# Editing a minibinder against phosphoglycerate mutase GpmB

The binder covers a surface of phosphoglycerate mutase GpmB where a long loop runs beside a helix. The loop presents acidic side chains followed by a nonpolar stretch, while the helix carries a mix of small and polar residues.

Target sequence: MGTLYLVRHGQASFGAADYDNLSELGRRQSVRLGEYWRERGMKFDAVITGTLKRHRQTWEGIAKGLGLTRDDVLPWPGLNEYDSEAVIATIHEGKLEKPDSPEMYRHHFRLLREGLGAWMQGKTAPVGMPSYVDFLAGVTTALDHVRDKHHGAKVLVVSSGGPISTAVGHVLGTSAETTIELNLRIRNTSVTEFAFTPKRHMLVTYNTLPHLDGPAYEGWVTYA

Starting binder, 64 residues: MTLSLEERRDDARAVIRFLRRMARREREAGYPGVYALDVLREQASFIAKYSGFDQDDILAAILS

Here is the predicted structure of the unmutated complex.
């Protein structure tokens, strides 16, 4: 029986011209996860990442915390995140301003939930990103590859909330609405664990932050 | 721990098959997609680094 660890990338720099970089806190979260695992003798047989810069940077932080380097990190572009602006644009006219109040954040998330639902049901085709059928295929093909080629292994995957929640929802058979709720609660550098055999994955843990458990990490829990 | 070259090449072939399928689906469906030529070239470079396969051979396989 193998173990698959799905990690959401560290906090991203959403206010910068290059959204696809980790913030300094995102880098620190990633290093801390590696340190946590190093302290416990964790070893990974295989490492897979999405191809976004924040995915690779999160792995780099984890590797630094683990005290190792390796050149056998598999790039899997099907583990890349959807484009939330493109999703919202299919159900909302005009560009949303960056939220600066709790009410504006709630409005953004309400629109995102609606847009994700429509996309997942195949009712919309957001520009510049895959259909949901193809997005799901990117995730499920990666999961299937892990079961088929890495049997009995400990496998680390670094991705985003969309692919991770899709993996959980696919394995558990959740509705689109439930999958969206899982997505929106996934925290930066959280760990979601599956046990697996050649035939299936089984959810063990969802959205945990063991590396941030303690007063030294107050304020390190983020959702961006 | 380091995967063998054979193991990495098996992994690379899986990604290449996935990319070929997605690129073909996007072209046939006419979607404004994410698997355009410039993206596929970048992905081929990542896969080449991982597997030791030639980057131009990877791209040709994806586009075949």
């Amino acid at each position: 029986m193998g173990t698959l660890y799905l990690v959401r990338h560290g906090q991203a720099s959403f206010g910068a011209a290059d959204y696809d970089n980790l913030s300094e806190l995102g880098r620190r979260q990633s290093v801390r996860l590696g340190e946590y695992w190093r302290e416990r003798g964790m070893k990974f047989d295989a490492v897979i990442t999405g191809t976004l810069k924040r995915h690779r940077q999160t792995w780099e932080g984890i590797a630094k915390g683990l005290g190792l380097t390796r050149d056998d990190v598999l790039p899997w572009p099907g583990l890349n995140e959807y484009d939330s602006e493109a999703v919202i644009a299919t159900i909302h006219e005009g560009k949303l301003e960056k939220p600066d109040s709790p009410e504006m954040y709630r409005h953004h998330f309400r629109l995102l939930r609606e847009g994700l639902g429509a996309w997942m049901q195949g009712k919309t085709a957001p520009v510049g990103m895959p259909s949901y059928v193809d997005f799901l295929a990117g995730v499920t093909t990666a999961l299937d590859h892990v079961r088929d080629k890495h049997h009995g292994a400990k496998v680390l995957v670094v991705s985003s909330g969309g692919p991770i929640s899709t993996a959980v929802g696919h394995v558990l058979g959740t509705s689109a609405e439930t999958t969206i709720e899982l997505n929106l609660r996934i925290r930066n550098t959280s760990v979601t664990e599956f046990a697996f055999t050649p035939k299936r994955h089984m959810l063990v843990t969802y959205n945990t932050l063991p590396h941030l458990d303690g007063p030294a990490y107050e304020g390190w829990v983020t959702y961006a | 721990m380091t995967l063998s070259l054979e193991e990495r090449r098996d992994d690379a072939r899986a990604v290449i098959r996935f990319l070929r399928r997605m690129a073909r689906r996007e072209r046939e469906a006419g979607y404004p997609g994410v698997y355009a030529l410039d993206v596929l070239r970048e992905q081929a470079s990542f896969i080449a680094k991982y597997s030791g396969f030639d980057q131009d051979d990877i791209l040709a396989a994806i586009l075949s």

All structures here are computer models, and the effects on binding are predicted from them rather than measured. Each round edits the best design so far, called the template, and is compared with it.

## Round 1: L19H

L19H is predicted to diminish binding sharply. Leu19, in the binder's first helix, rests against target Pro77. Histidine keeps that contact, so the contacts alone do not explain the drop; a polar ring may suit the nonpolar proline less well.

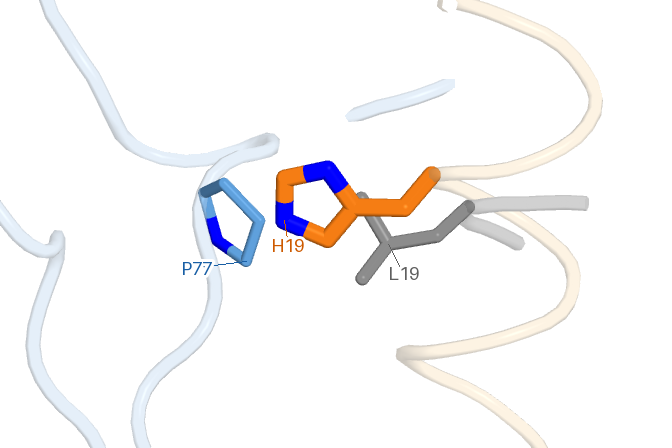
L19H beside target Pro77, with the old side chain gray, the new one orange and the target blue. These views use one predicted model apiece and draw its polar contacts as dashes; the text goes by what most predictions agree on, which may be fewer bonds.

## Round 2: D56E

D56E leaves predicted binding about the same and is not kept. This position in the binder's third helix makes no lasting target contact with either aspartate or the longer glutamate.

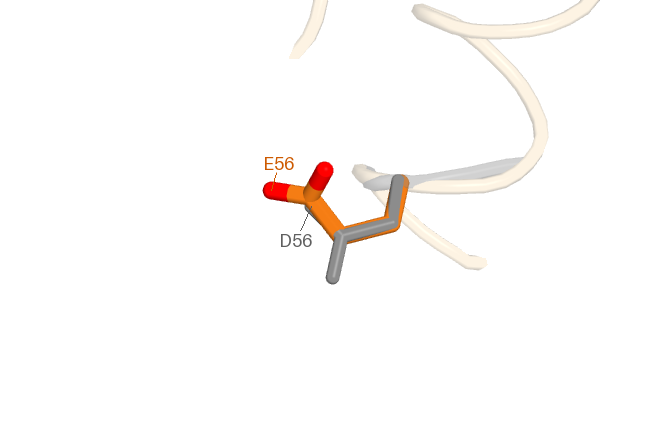
D56E, with no target residue near enough to draw.

## Round 3: A14I+P32I+Q43R

Together, A14I+P32I+Q43R are predicted to be severely damaging. In the template, binder Ala14 sits against target Trp76 and His145, binder Pro32 meets target Val127, and binder Gln43 hydrogen-bonds to target Thr51. The variant cannot be placed reliably on the target. Crowding by isoleucine or arginine is plausible, but no single edit can be blamed.

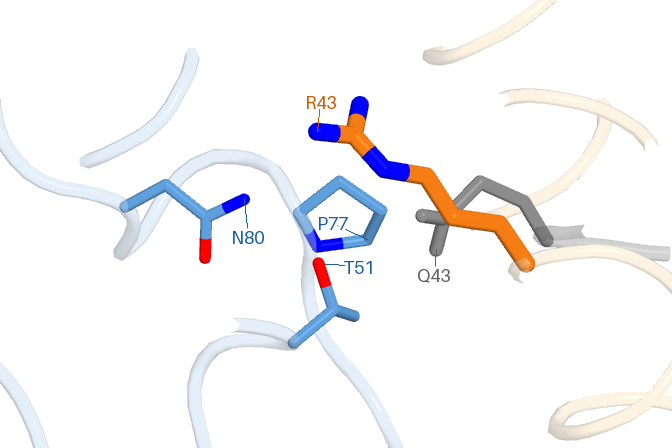
Q43R with target Thr51, Pro77 and Asn80.

## Round 4: F18Y

F18Y is predicted to be tolerated, without a gain, so the template stays. Binder Phe18, in the first helix, lies over target Gly78, Gly138 and Thr141. Tyrosine loses the threonine contact but still covers both glycines, whose lack of side chains probably leaves room for a flat ring.

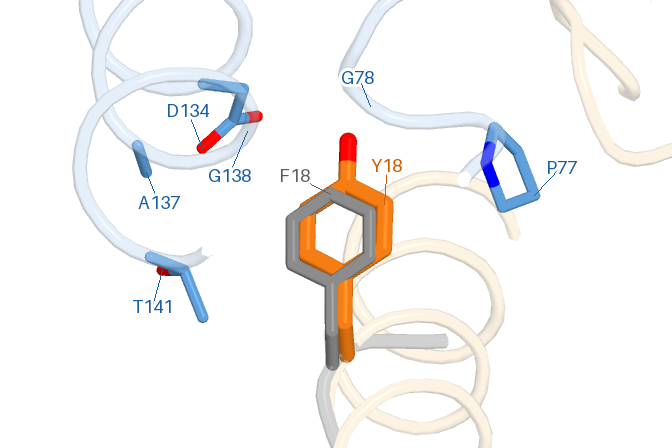
F18Y with target Pro77, Gly78, Asp134, Ala137, Gly138 and Thr141.

## Round 5: Y31K

Y31K is predicted to boost binding and enters the template. Tyr31, in a binder loop, only grazes target Ser131, and lysine has no steady partner. Elsewhere, binder Val15 gains contact with target Pro77, while binder Met1 loses target Lys43. The benefit may be indirect, as the lysine's contacts do not account for it.

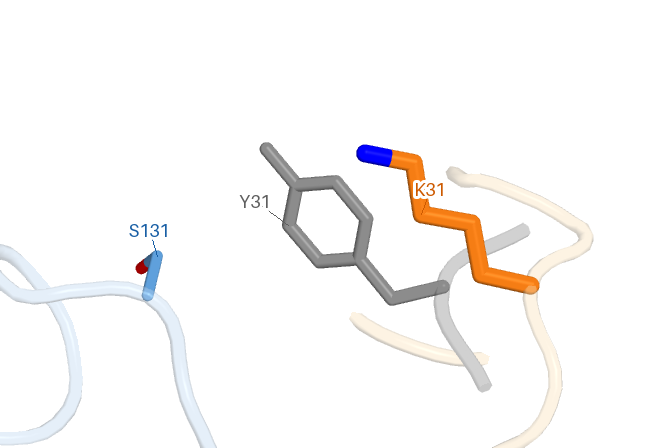
Y31K beside target Ser131.

## Round 6: E26A

With E26A, the modelled interface is essentially unchanged, and the edit is dropped. Neither glutamate nor alanine at this position in the binder's first helix engages the target, which may be why the charge is dispensable.

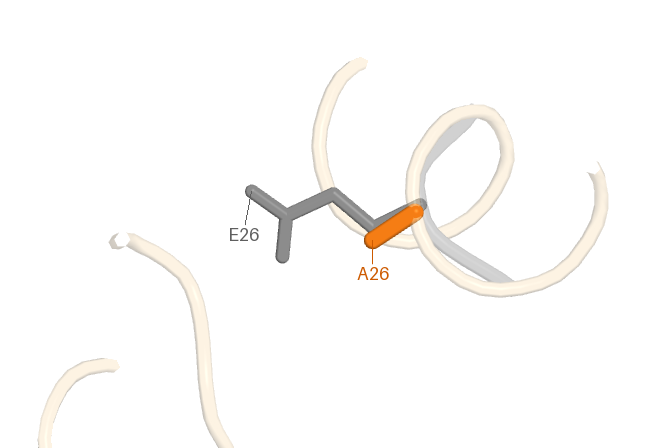
E26A, with no target residue close enough to show.

## Round 7: F18V+R21L+R25E

The F18V+R21L+R25E variant is predicted to bind far more weakly. No dependable bound arrangement emerges. In the template's first helix, Phe18 covers the two target glycines, Arg21 brushes target Ala137 and Thr141, and Arg25 forms a salt bridge with target Asp134. Losing the ring and setting an acid opposite an acid could both hurt, though their effects cannot be separated.

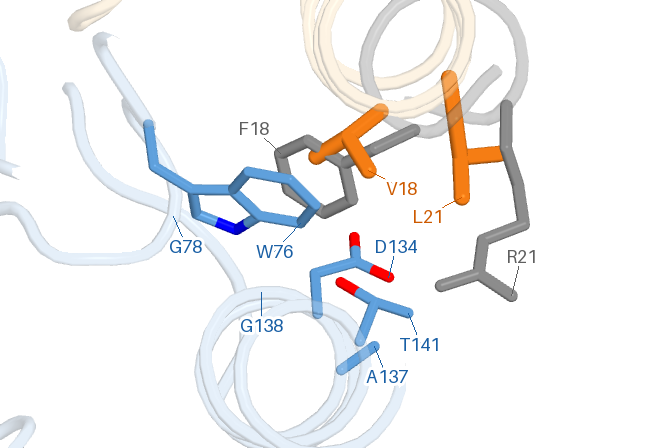
F18V+R21L with target Trp76, Gly78, Asp134, Ala137, Gly138 and Thr141.

## Round 8: D56E

On the template carrying Lys31, D56E is again predicted to be neutral and is set aside. As before, neither acidic side chain holds a contact with the target.

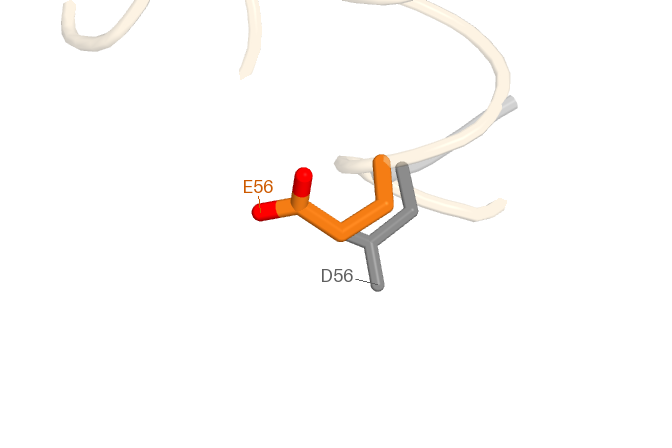
D56E, with no target residue within drawing range.

## Round 9: S4T+D10E+F18Y

S4T+D10E+F18Y makes little difference to predicted binding, and the template stands. Binder position 4 has no steady contact either way. Binder Asp10 skims target His145, and glutamate adds only a faint touch on target Lys149. Binder Tyr18 again preserves the packing over the glycines.

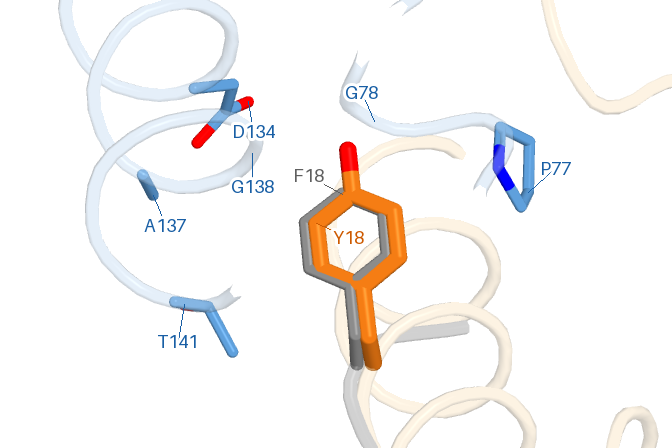
F18Y among target Pro77, Gly78, Asp134, Ala137, Gly138 and Thr141.

## Round 10: D11N+S45G+D56E

The modelled interface improves with D11N+S45G+D56E, and all three edits are carried forward. Binder Asp11, in the first helix, lies against target Leu74 and hydrogen-bonds to target His145 and His150. Asparagine gives up the His150 bond, keeps the other contacts and adds packing against His145. Binder Phe46 also gains target Arg56, while binder Leu3 loses target His150.

A neutral amide may sit more comfortably than a charge beside a leucine. Binder positions 45 and 56 make no steady contact, and D56E alone changes little, so D11N is a plausible contributor, but it is not tested by itself.

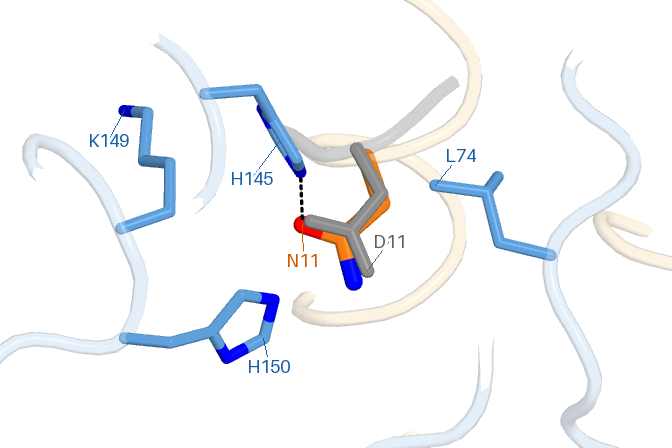
D11N with target Leu74, His145, Lys149 and His150.

## Round 11: N11I

N11I is predicted to be highly damaging. Binder Asn11 touches target Leu74 and hydrogen-bonds to target His145; with isoleucine, the binder finds no convincing placement. Since aspartate and asparagine both fit, the site probably prefers a compact polar group to a branched hydrocarbon.

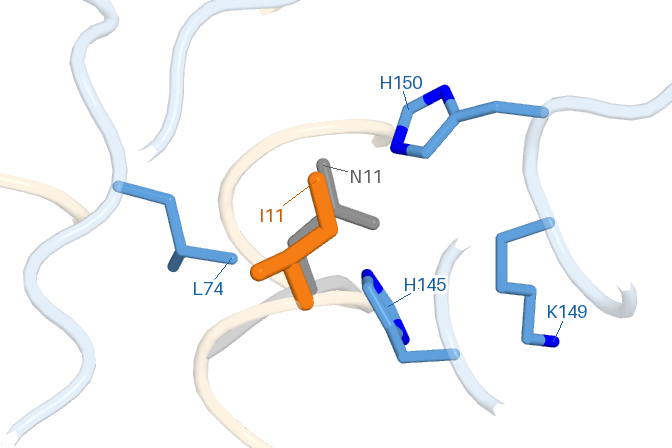
N11I laid onto the earlier design's pose, with target Leu74, His145, Lys149 and His150.

## Round 12: V15A+L19Q+Y50G

V15A+L19Q+Y50G is predicted to diminish binding greatly. All three positions face the target's long loop: binder Val15 meets target Leu74, Trp76 and Pro77, binder Leu19 meets that same proline, and binder Tyr50, in the second helix, spans target Asp72 to Pro75. The variant's position is uncertain, probably because so much nonpolar surface disappears at once.

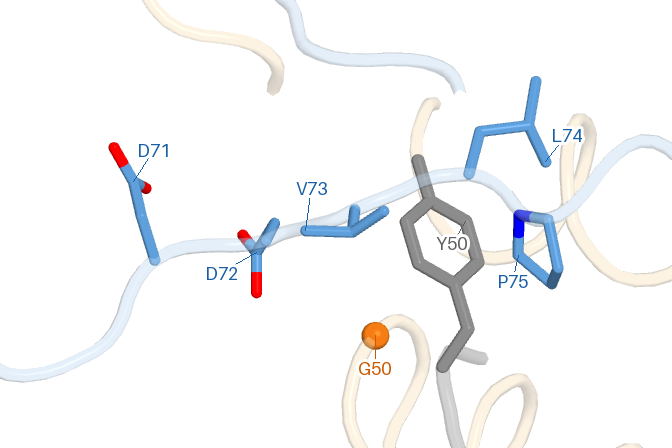
Y50G with target Asp71, Asp72, Val73, Leu74 and Pro75.

## Round 13: F18M

With F18M, the modelled interface deteriorates markedly. Binder Phe18 covers target Gly78, Gly138 and Thr141, whereas methionine meets target Trp76 and Pro77. The binder shifts, and its N-terminus loses backbone hydrogen bonds to target Arg70 and Asp72. Given that tyrosine is tolerated, an aromatic ring seems to seat the helix in a way a flexible chain does not.

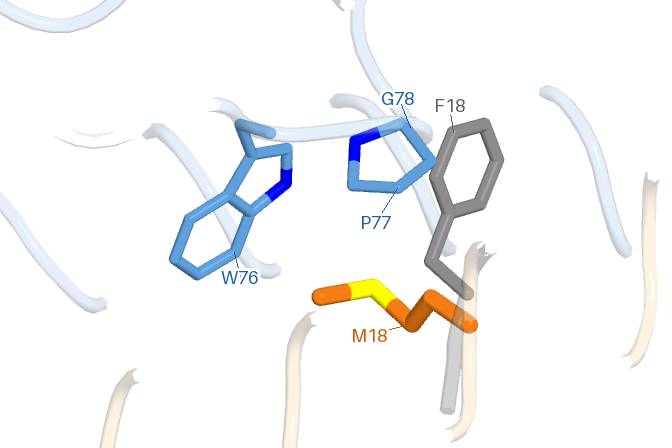
F18M with target Trp76, Pro77 and Gly78, the old binder laid onto the new pose.

## Round 14: A14Y

Much weaker binding is predicted for A14Y. Binder Ala14 tucks its methyl group against target Trp76 and His145, and the tyrosine variant yields no trustworthy complex. The space is probably too tight, which would also fit the result of the combination containing A14I.

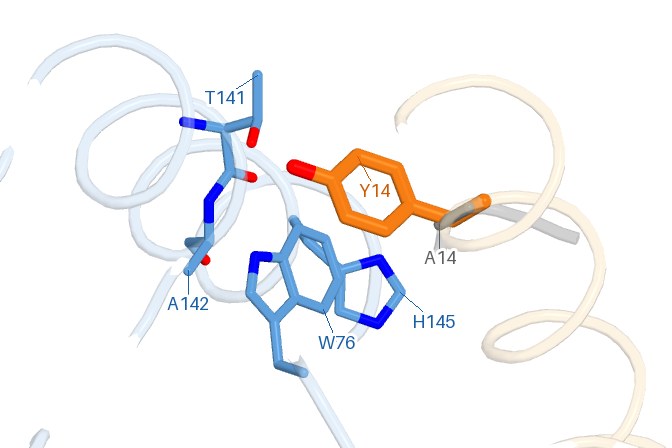
A14Y laid onto the earlier design's pose, with target Trp76, Thr141, Ala142 and His145.

## Round 15: L3H+G45S+F46K

L3H+G45S+F46K is predicted to be tolerated but does not replace the template. Binder His3 keeps leucine's contacts with target Asp72, touches target Ala46 and hydrogen-bonds to the backbone of target Asp45. Binder Lys46 retains phenylalanine's packing against target Thr51 and Pro75, trading target Arg56 for a bond to the Thr51 backbone. Binder position 45 stays out of contact. The new bonds may be offset by the loss of the one between binder Asn11 and target His145.

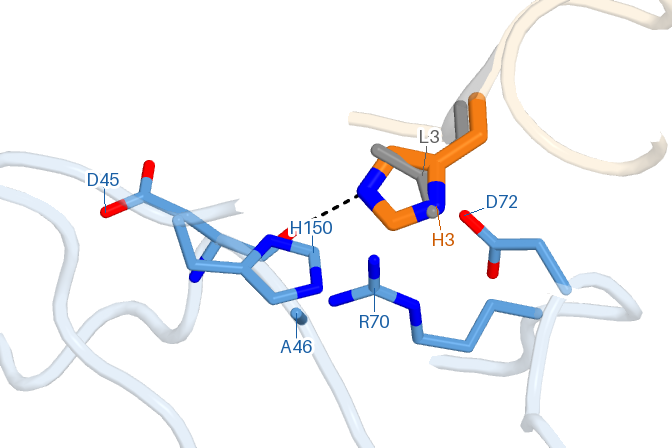
L3H with target Asp45, Ala46, Arg70, Asp72 and His150.

## Round 16: V34S

The modelled interface deteriorates badly with V34S. Val34, in a binder loop, nestles against target Gly128, Met129 and Pro130. The smaller, polar serine holds none of these contacts, and the binder sits differently, suggesting that valine serves as a nonpolar anchor.

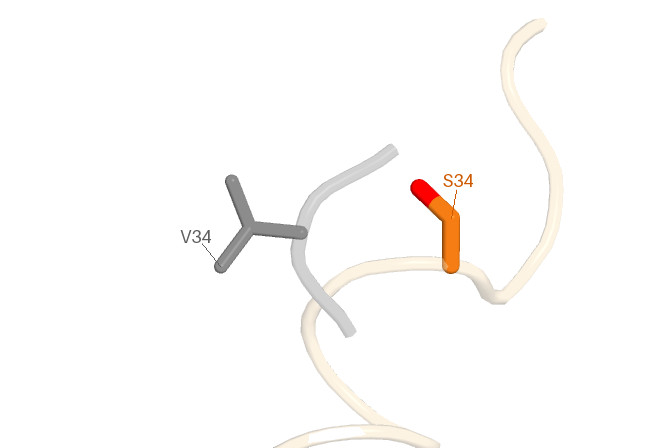
V34S, the old binder laid onto the new pose, with no target residue near enough to draw.

## Round 17: M1H+R25K+Q43Y

M1H+R25K+Q43Y leaves predicted binding roughly level and is not adopted. Binder Met1 lies against target Lys43 and Phe44 and makes a backbone hydrogen bond to target Arg70, whereas histidine only brushes target Arg70 and Asp72. Binder Lys25 preserves the salt bridge to target Asp134. Binder Tyr43 loses glutamine's hydrogen bond but still meets target Thr51 and Pro77. The lost contacts are either minor or compensated.

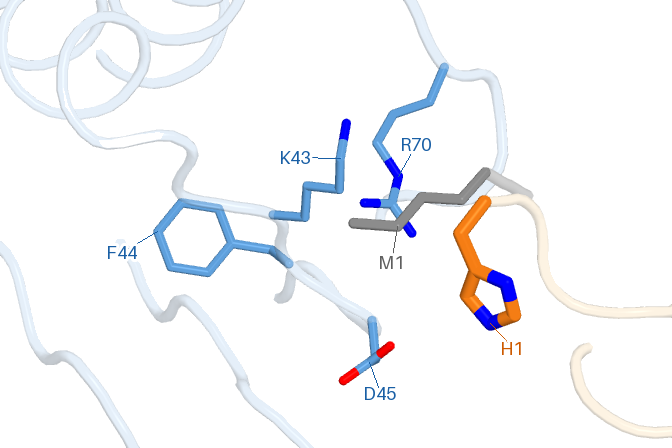
M1H with target Lys43, Phe44, Asp45 and Arg70.

## The best design and what the target favors

The best design carries D11N+Y31K+S45G+D56E, from rounds 5 and 10. It is predicted to bind far more tightly than the start, and its interface is modelled with confidence.

Final sequence: MTLSLEERRDNARAVIRFLRRMARREREAGKPGVYALDVLREQAGFIAKYSGFDQEDILAAILS

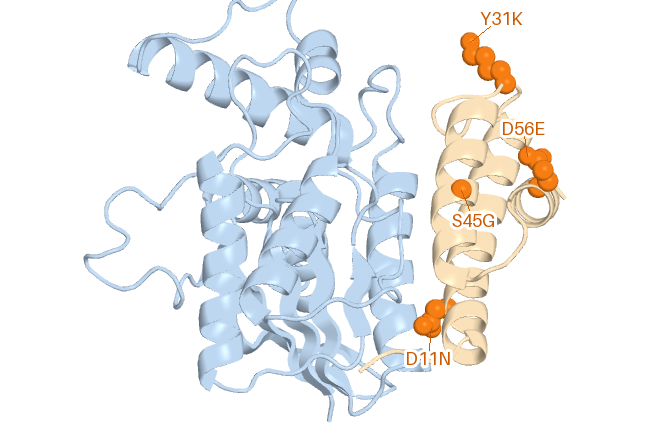
The final complex, with the target pale blue, the binder pale orange and side chains that differ from the start as orange spheres.

The predictions favor a binder whose first helix offers a compact polar residue at 11, a small one at 14, a nonpolar one at 19, and an aromatic ring at 18 over target Gly78 and Gly138. In the following loop, they favor valine at 34 against target Gly128 to Pro130.

Combined edits give less direct support for binder Val15 and Tyr50 along the target's long loop, and for a positive charge at binder position 25 opposite target Asp134. Lysine is preferred to tyrosine at binder position 31, for unclear reasons, while positions 26 and 56 appear permissive.

The edits to avoid, by these predictions, are those that add bulk at binder position 14, put a branched hydrocarbon at 11, remove the ring at 18, or make 19 or 34 polar.